How does an antibody grip a helical surface where greasy side chains lie right beside charges of both signs? It has to cover methionines and isoleucines without stranding the neighbouring lysines, arginines and glutamates, which need either water or a partner. That is the problem at this site on a glutamyl-tRNA amidotransferase from the Parcubacteria group.

The target's sequence is: MTLYQQIEADRMIAMKASDELRLSTLRMISTVMKNAMIAKKGELTDEEVQKILRTEVKKRKEAHEAFLKADYQDKAAQEKTEMAMIEAYLPAQMSDQDLEQLVSKTLQAANMSEPSQFGQAMGVVMKELAGQADGAKVQSLIKKILNT

Our starting antibody Fv is: VH: DVQLQESGPSLVKPSQTLSLTCSVTGDSVKDNYWSWIRKFPGNRLEYMGFVYRNYPPAYNPSLKSRISITRDTSKNQYYLDLNSVTTEDTATYYCANLFLEYWGQGTLVTVSA VL: DIVLTQSPATLSVTPGNSVSLSCRASQSVDIDLHWYQQKSHESPRLLIKYAELRESGIPSRFSGSGSGTDFTLSINSVETEDFGMYFCQQSDDFPLTFGGGTKLEIK

Computed backbone of the complex, before any changes:
């Protein structure tokens, strides 16, 4: 079962449970995914769905911060709840401590210690992470370790 | 490949319970959602409901409280029980996945005195 | 419930000619509209999903179009194996519902 299909099944369950915020959130995600399928003229891969979900998380994070600034506490709380629902479909993110240990261990096992090996190091580390960490964080850690 | 097969009686008397089994191969009943659909004489199709993991089953309101969909993950089967049947419940019954991509062959159930 | 109205109820066609089948929804279903073929004594077969995406193994003479409330299944150069019933089905809202069908028959 694809990630798209899982989200659509959960939308149908939310309709029966009368969970209005979850239903509203999943309907909005469904609309974005369907627009992407129309534009692509094809089914979405799990990676394409994950990219959509990350974009929608970012939008809600920005809306949450804006509502806090404007002192709209209820709307801010709603955005945070919607964001958490969407994040539940994304791969778990590694803690900063675990990420540092993994990057250091991976580079050590591959005998990578020189600044000239940065591109090679990025490839090996990103393969090992399988999407569990922010690429910008990984890049910064590798630069730190390799003294670039 | 996923295969679905319906089994059960072909004749049921009015006021009795219609009970059908769907046997699933090539996929796990535990980790997916499974549906029942029926086709009446005259080619009208009706979606009856589905079951998914540990969630309460979802039923078509047209069936009210007469319908029960259950599963047995150890046998990789799921079931339809339709209570208090009338001749209007005469139809071909299909099992399928939620998105109706894979269908069983169908089983005709006649409700008659 | 979302009502799907298919027209015509019966469509007679000579093999080699092209046809279009209509499905109209009682409210918008966005692109959550799917097309099935059912021949006598067979189970329904998914042809088109999400209004226009052809299922794997379906001949290219089948195509779908539409969004919202108005949808069309087109069959270019009908072949003898294409005769049978055609149903639309929506998955936008629960319960899932089907159209009444269009019978495609030889003229």
């Amino acid at each position: 079962m694809t990630l798209y299909q899982q989200i659509e099944a959960d939308r149908m369950i939310a309709m029966k449970a009368s969970d209005e915020l979850r239903l509203s959130t999943l309907r909005m995600i469904s609309t974005v995914m369907k627009n992407a399928m129309i534009a692509k003229k094809g089914e979405l891969t799990d990676e394409e769905v994950q990219k959509i979900l990350r974009t929608e998380v970012k939008k809600r994070k920005e809306a949450h911060e804006a509502f806090l600034k404007a002192d709209y506490q209820d709307k801010a709380a709603q955005e945070k709840t919607e964001m958490a629902m969407i994040e539940a479909y994304l791969p778990a993110q590694m803690s900063d401590q675990d990420l540092e240990q993994l990057v250091s261990k991976t580079l050590q096992a591959a005998n990578m210690s020189e600044p000239s090996q940065f591109g090679q190091a990025m490839g090996v580390v990103m393969k090992e992470l399988a999407g569990q960490a922010d690429g910008a964080k990984v890049q910064s850690l590798i630069k730190k370790i390799l003294n670039t | 490949d996923v295969q679905l097969q319906e089994s059960g009686p072909s004749l049921v008397k009015p006021s009795q319970t219609l009970s059908l089994t769907c046997s699933v191969t090539g996929d796990s009943v535990k980790d997916n959602y499974w549906s029942w659909i029926r086709k009446f004489p005259g080619n009208r199709l009706e979606y009856m409901g589905f079951v998914y993991r540990n969630y309460p089953p979802a039923y078509n309101p047209s069936l009210k409280s007469r319908i029960s969909i259950t599963r047995d993950t150890s046998k990789n089967q799921y079931y339809l029980d339709l209570n208090s049947v009338t001749t209007e419940d005469t139809a071909t019954y299909y099992c399928a996945n939620l998105f109706l991509e894979y269908w069983g062959q169908g089983t005709l159930v006649t409700v008659s005195a | 419930d979302i009502v799907l109205t298919q027209s015509p109820a019966t469509l007679s066609v000579t093999p080699g000619n092209s046809v279009s089948l209509s499905c109209r929804a009682s409210q918008s279903v966005d692109i959550d509209l799917h097309w099935y073929q059912q021949k006598s004594h067979e189970s329904p077969r998914l042809l088109i999903k999400y209004a226009e995406l052809r299922e794997s193994g379906i001949p290219s003479r089948f195509s779908g179009s539409g969004s919202g409330t108005d949808f069309t299944l087109s069959i270019n150069s009908v072949e003898t194996e294409d005769f049978g019933m055609y149903f639309c089905q929506q998955s936008d809202d629960f319960p899932l519902t089907f159209g009444g069908g269009t019978k495609l028959e030889i003229k």

Every structure and binding outcome here is a computed prediction, not a measurement. Numbering runs sequentially along each chain and follows no antibody scheme. Binder residues carry VH or VL, and the rest belong to the target. Each round is judged against the parent, the best design so far.

Would VH Tyr52→Arg/VL Glu52→Lys compromise the binder's hold? Unlikely; the hold is predicted to tighten, and this becomes the parent. VH Arg52 rests against Ile13 as the tyrosine did, while VL position 52 has no lasting contact before or after. VH Phe99 gains Met12, and VH Tyr55 loses Ile13. These contacts don't explain the gain or tell us which mutation earns it.

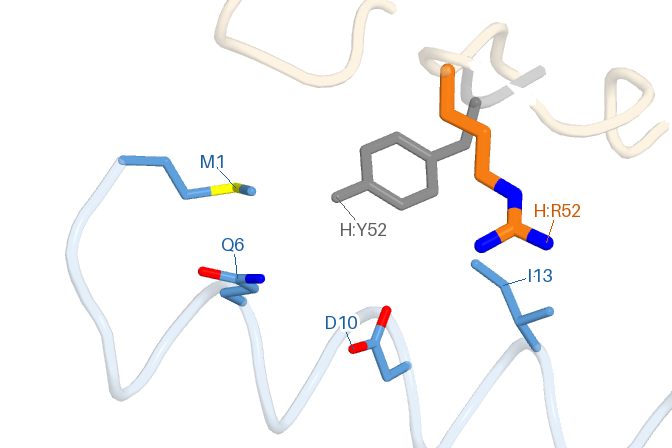
VH Tyr52→Arg is shown with the old side chain gray, the new one orange, and target residues Met1, Gln6, Asp10 and Ile13 blue. Dashes in these pictures mark polar contacts in a single prediction; the text follows the consensus of the predictions, so the two can differ.

Does VH Tyr33→Glu/VH Arg52→Tyr raise binding? It doesn't; predicted binding is about flat, and the parent stays. VH Tyr33 lay against Met1 and Ala9, whereas glutamate only grazes Met1. The restored VH Tyr52 covers those residues instead of Ile13 and hydrogen-bonds to Asp10, so one change may offset the other.

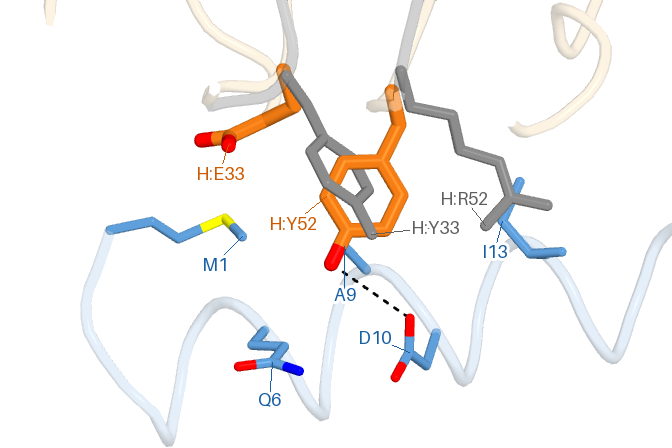
VH Tyr33→Glu/VH Arg52→Tyr appears with Met1, Ala9, Asp10 and Ile13.

Is VH Glu101→Lys/VL Asp32→Arg/VL Leu53→His favourable or unfavourable? Strongly unfavourable in the prediction. In CDR-L1, VL Arg32 pairs with Glu8, which the aspartate presumably repelled, but gives up the Lys34 salt bridge and brings positive charge near Arg11. VL Asp30 takes over Lys34. Meanwhile VH position 101 loses its hydrogen bond to Gln5, and VL position 53 leaves Gly42 and Glu43, so the blame may be shared.

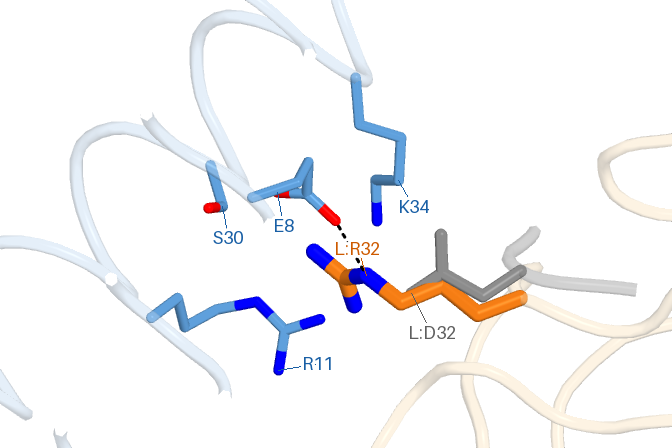
VL Asp32→Arg is drawn among Glu8, Arg11, Ser30 and Lys34.

What verdict would you give VH Leu98→Trp/VL Leu53→Tyr/VL Phe94→Trp? Unfavourable; computed binding drops sharply. In the parent, VH Leu98 meets Ala9, VL Leu53 the Gly42 and Glu43 loop, and VL Phe94 Lys16. Every replacement is bulkier, so crowding is plausible, but the mutant cannot be placed reliably enough to check.

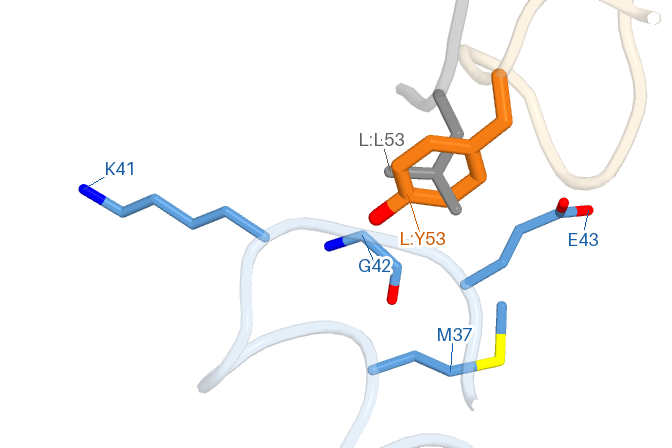
VL Leu53→Tyr is shown with Met37, Lys41, Gly42 and Glu43.

Does VH Phe99→His/VL Asp32→Phe enhance affinity, reduce it or leave it alone? It greatly reduces predicted affinity. In CDR-H3, VH Phe99 spanned Gln5, Glu8, Ala9 and Met12, and histidine is smaller and more polar. Phenylalanine at VL position 32 cannot make the salt bridge to Lys34. With no trustworthy model of this complex, either cause remains a guess.

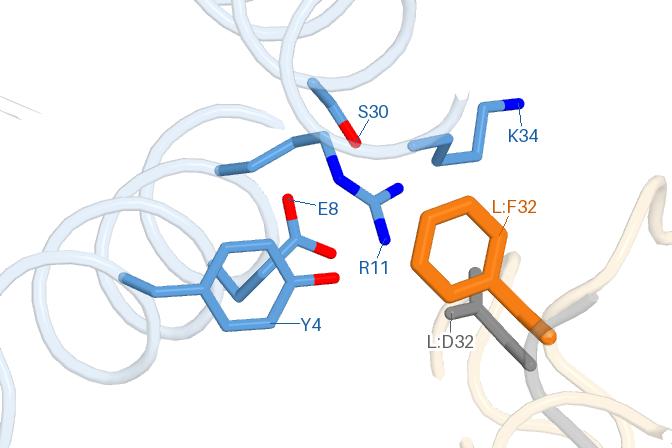
VL Asp32→Phe appears with Tyr4, Glu8, Arg11 and Lys34.

Would VH Tyr59→Asp/VH Phe99→Ser/VL Lys49→His loosen the hold? Yes, severely, the prediction says. VH Tyr59 only brushed Lys16, but serine removes the broad ring of VH Phe99, and a mostly uncharged histidine is a poor substitute for framework VL Lys49 in its salt bridge with Glu43. The new arrangement is again too uncertain to read.

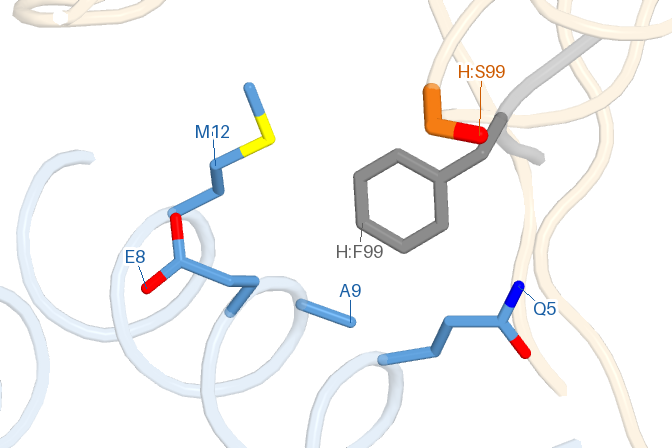
VH Phe99→Ser is drawn with Gln5, Glu8, Ala9 and Met12.

Does VL Tyr50→Ile raise binding? It does in the model, and we carry it forward. This CDR-L2 tyrosine touched Tyr4 and Met37; isoleucine settles against Lys34, Met37 and Ile38. A branched aliphatic group probably fits better between those hydrophobic residues and the lysine's hydrocarbon stem. Around it, VL Leu53 gains Met37 and the VL Ser91 backbone hydrogen-bonds to Arg11, though VL Ile31 loses Ile38 and VL Lys49 no longer presses against Glu43. Here a single mutation can take the credit.

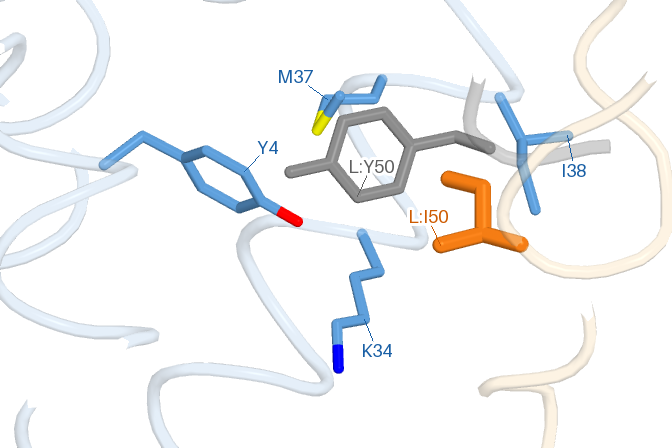
VL Tyr50→Ile is shown with Tyr4, Lys34, Met37 and Ile38.

Is VL Asp32→Leu/VL Asp92→Gly favourable or unfavourable? Very unfavourable for predicted binding. In this parent VL Asp32 forms salt bridges with both Arg11 and Lys34; leucine merely leans on Lys34. In CDR-L3, VL position 92 loses its backbone hydrogen bond to Arg11, perhaps because glycine loosens the loop. Relieving the repulsion from Glu8 apparently cannot repay those losses.

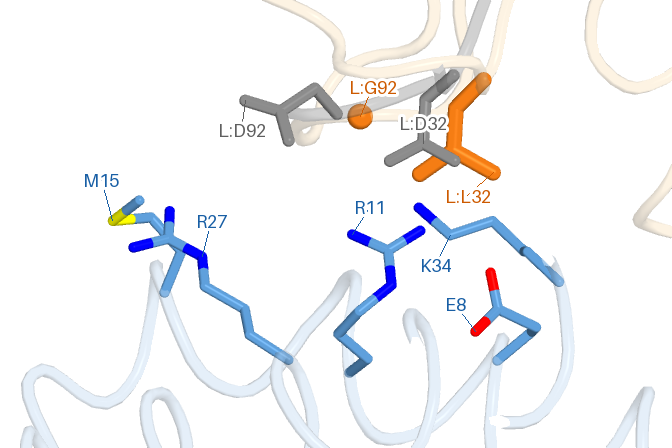
VL Asp32→Leu/VL Asp92→Gly appears with Glu8, Arg11, Arg27 and Lys34.

What is your verdict on VH Asp31→Asn? Neutral; computed binding hardly moves, so we keep the parent. This CDR-H1 residue goes from skimming Met1 to making a backbone-to-backbone hydrogen bond with it. A bond at the very end of a chain, competing with water, may be worth little.

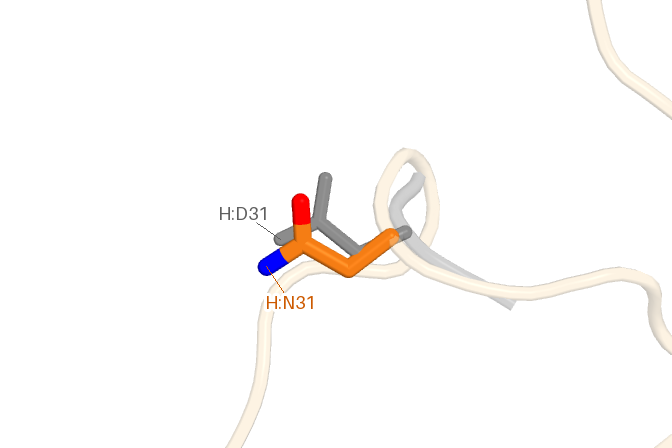
VH Asp31→Asn is shown with no target residue near enough to draw.

How would you categorise VH Tyr33→Ile/VL Leu53→Lys? Affinity-reducing, by prediction. VH Ile33 keeps Ala9 but drops Met1. VL Lys53 keeps Met37 and Gly42, leaves Lys41 and pairs with Glu43, while VH Arg52 pairs with Asp10. However, VL Ile50 loses Met37 and VL Asp93 loses Met15. New salt bridges carry a cost in shed water, and may not compensate for lost packing.

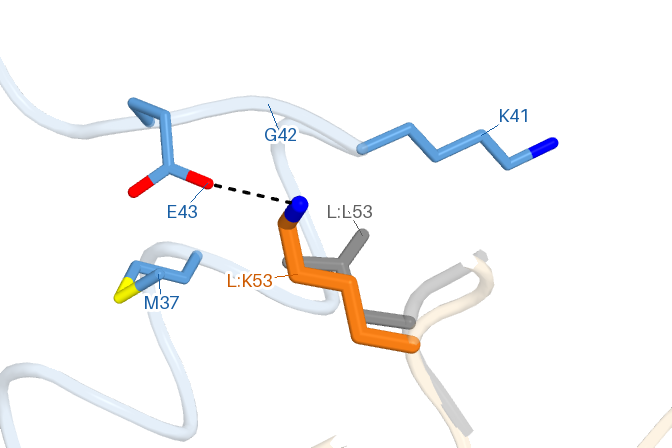
VL Leu53→Lys is drawn beside Met37, Lys41, Gly42 and Glu43.

Would VH Tyr33→Leu/VH Arg52→Tyr/VL Asp30→Gly compromise the hold? Unlikely; the modelled hold tightens, giving us a new parent. VH Leu33 keeps Ala9 and trades Met1 for Met12, while VH Tyr52 covers Met1 and Ala9 as well as Ile13. VH Phe50 gains Met12, VH Tyr55 Ile13, and VH Leu98 Gln5. VL position 30 gives up only a faint touch on Thr31. Fuller coverage of the hydrophobic helix face is the likely benefit, though no mutation is isolated.

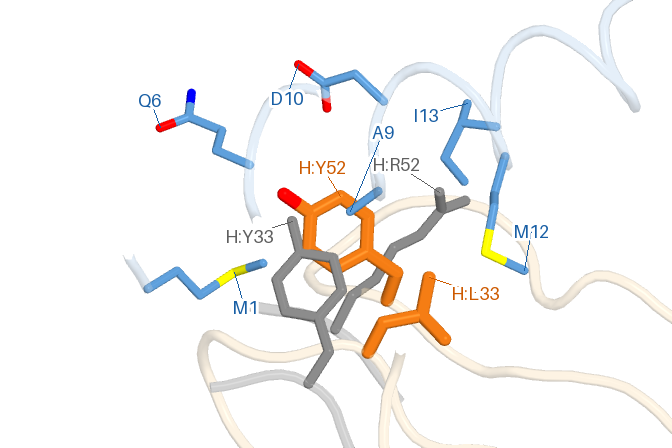
VH Tyr33→Leu/VH Arg52→Tyr appears with Met1, Ala9, Met12 and Ile13.

Does VH Arg53→Lys/VH Phe99→Val/VL Asp32→Glu raise binding? It doesn't; predicted binding stays level, and the parent stands. VH Arg53 scarcely reached the target anyway. Valine abandons the ring's contacts with Tyr4, Gln5 and Glu8, although VH Leu98 picks up Glu8. VL Glu32 keeps the salt bridge to Lys34 and adds one to Arg11. Either the ring matters less than it appears to, or these gains mask its loss.

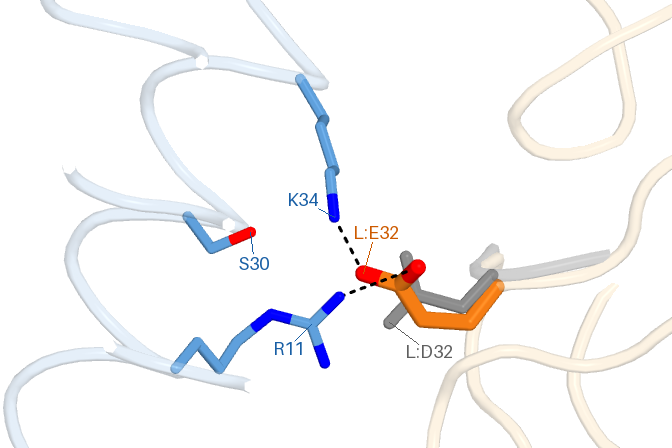
VL Asp32→Glu is shown with Arg11, Ser30 and Lys34.

Is VH Ala58→Asp/VL Leu53→Ser favourable or unfavourable? Markedly unfavourable, as computed. VH Asp58 lies against Lys16 as alanine did, without the salt bridge you might expect. VL Ser53 loses the leucine's contacts with Met37, Lys41 and Gly42, probably being too short and polar for that patch. VH Leu33 and VH Phe50 also slip off Met12.

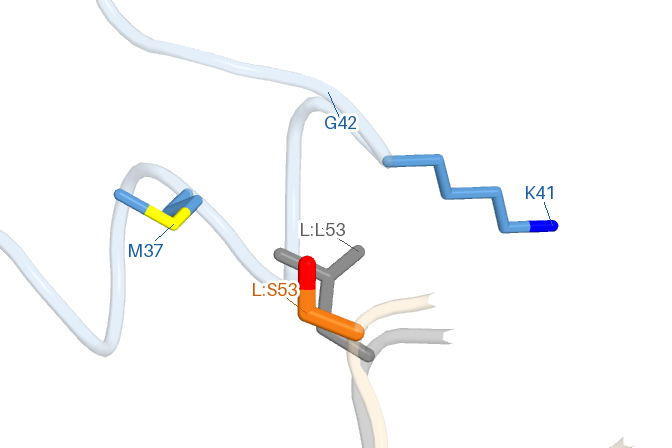
VL Leu53→Ser is drawn with Met37, Lys41 and Gly42.

How would you judge VH Asn32→Trp/VH Arg53→His/VL Leu53→His? Unfavourable; predicted binding falls steeply. Yet VL His53 keeps the leucine's contacts and hydrogen-bonds to Glu43, VH Trp32 adds Gln5 to Met1, and VH position 53 loses only marginal touches. Those contacts don't explain the fall. The trouble may lie next door, where VH Leu33 and VH Phe50 again lose Met12, and VH Tyr52 loses Met1.

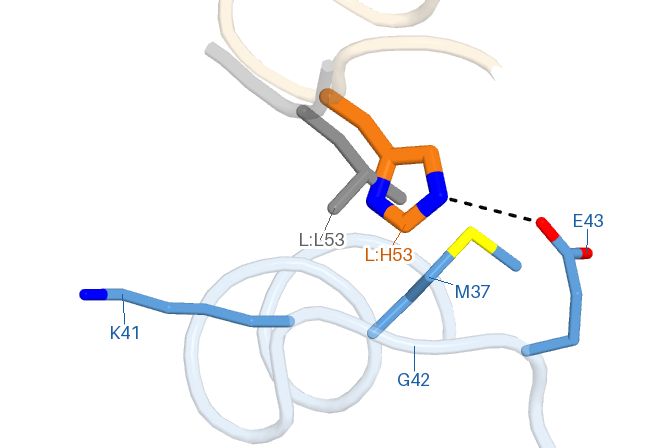
VL Leu53→His appears beside Met37, Lys41, Gly42 and Glu43.

Is VH Leu33→Ala affinity-enhancing, affinity-reducing or affinity-neutral? Affinity-neutral in the model, so leucine stays. Alanine gives up Ala9 and Met12 and just reaches Met1. The leucine thus seems dispensable, perhaps because VH Phe50 still covers Met12 and VH Tyr52 still covers Ala9.

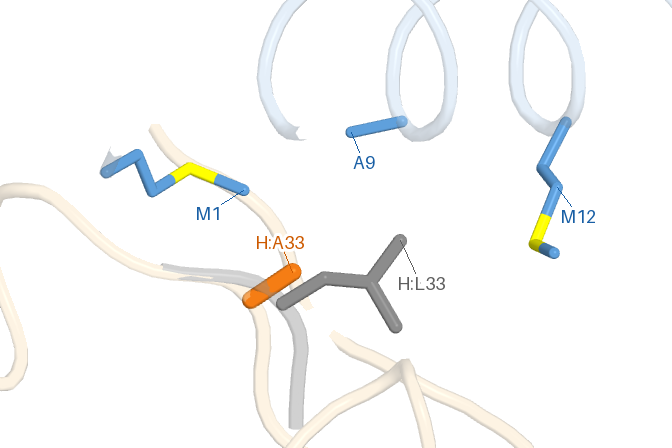
VH Leu33→Ala is shown with Met1, Ala9 and Met12.

Would VH Tyr59→Asp alone weaken the hold? Unlikely; the predicted hold is much the same, and the parent is unchanged. Either side chain only brushes Lys16. That points to VH Phe99→Ser, VL Lys49→His or both as the trouble when they accompanied this mutation earlier, though the parent was different then.

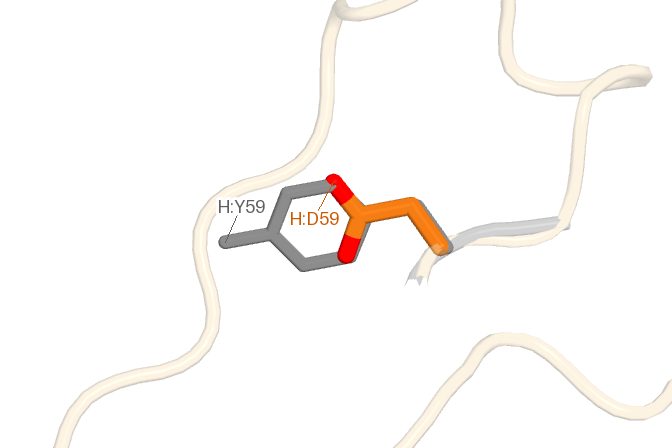
VH Tyr59→Asp appears with no target residue close enough to include.

Does VH Tyr52→Phe raise binding? It doesn't; computed binding is essentially flat, and we retain tyrosine. Both rings cover Met1, Ala9 and Ile13, suggesting that the hydroxyl adds little at this CDR-H2 position.

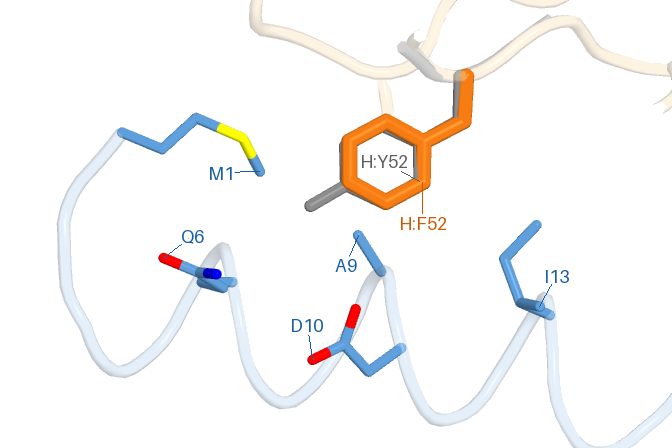
VH Tyr52→Phe is drawn with Met1, Ala9, Asp10 and Ile13.

The best design therefore carries VH Tyr33→Leu/VL Asp30→Gly/VL Tyr50→Ile/VL Glu52→Lys, with VH position 52 back at its original tyrosine. It is predicted to bind far better than the start, and its interface is modelled with confidence.

Its sequence is: VH: DVQLQESGPSLVKPSQTLSLTCSVTGDSVKDNLWSWIRKFPGNRLEYMGFVYRNYPPAYNPSLKSRISITRDTSKNQYYLDLNSVTTEDTATYYCANLFLEYWGQGTLVTVSA VL: DIVLTQSPATLSVTPGNSVSLSCRASQSVGIDLHWYQQKSHESPRLLIKIAKLRESGIPSRFSGSGSGTDFTLSINSVETEDFGMYFCQQSDDFPLTFGGGTKLEIK

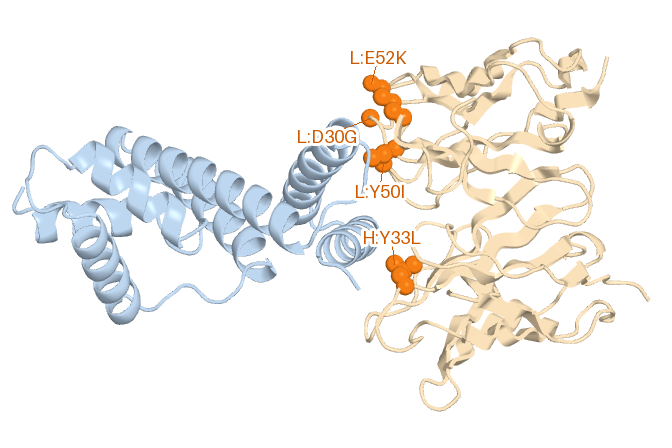
The whole final complex shows the target in pale blue, the binder in pale orange, and side chains that differ from the start as orange spheres.

So what does this target want from a binder? The predictions favour nonpolar cover on two patches. Over Ala9, Met12 and Ile13, they favour the aromatic rings at VH positions 50, 52 and 55, with tyrosine or phenylalanine serving at 52 and either leucine or alanine at VH position 33. Around Met37, Ile38 and the following loop, they favour aliphatic side chains: VL Ile50, the one gain traced to a single mutation, and VL Leu53. Every round that replaces that leucine fares worse, though always with other mutations alongside.

Between the patches, the predictions favour aspartate or glutamate at VL position 32, facing Lys34 and Arg11 despite nearby Glu8, and the best design keeps VL Lys49 paired with Glu43. VH positions 31 and 59 appear tolerant. The likely things to avoid, inferred from combined mutations, are removing that acidic side chain, enlarging several contact residues at once, pulling VH Phe50 off Met12, and trading hydrophobic packing for extra polar bonds.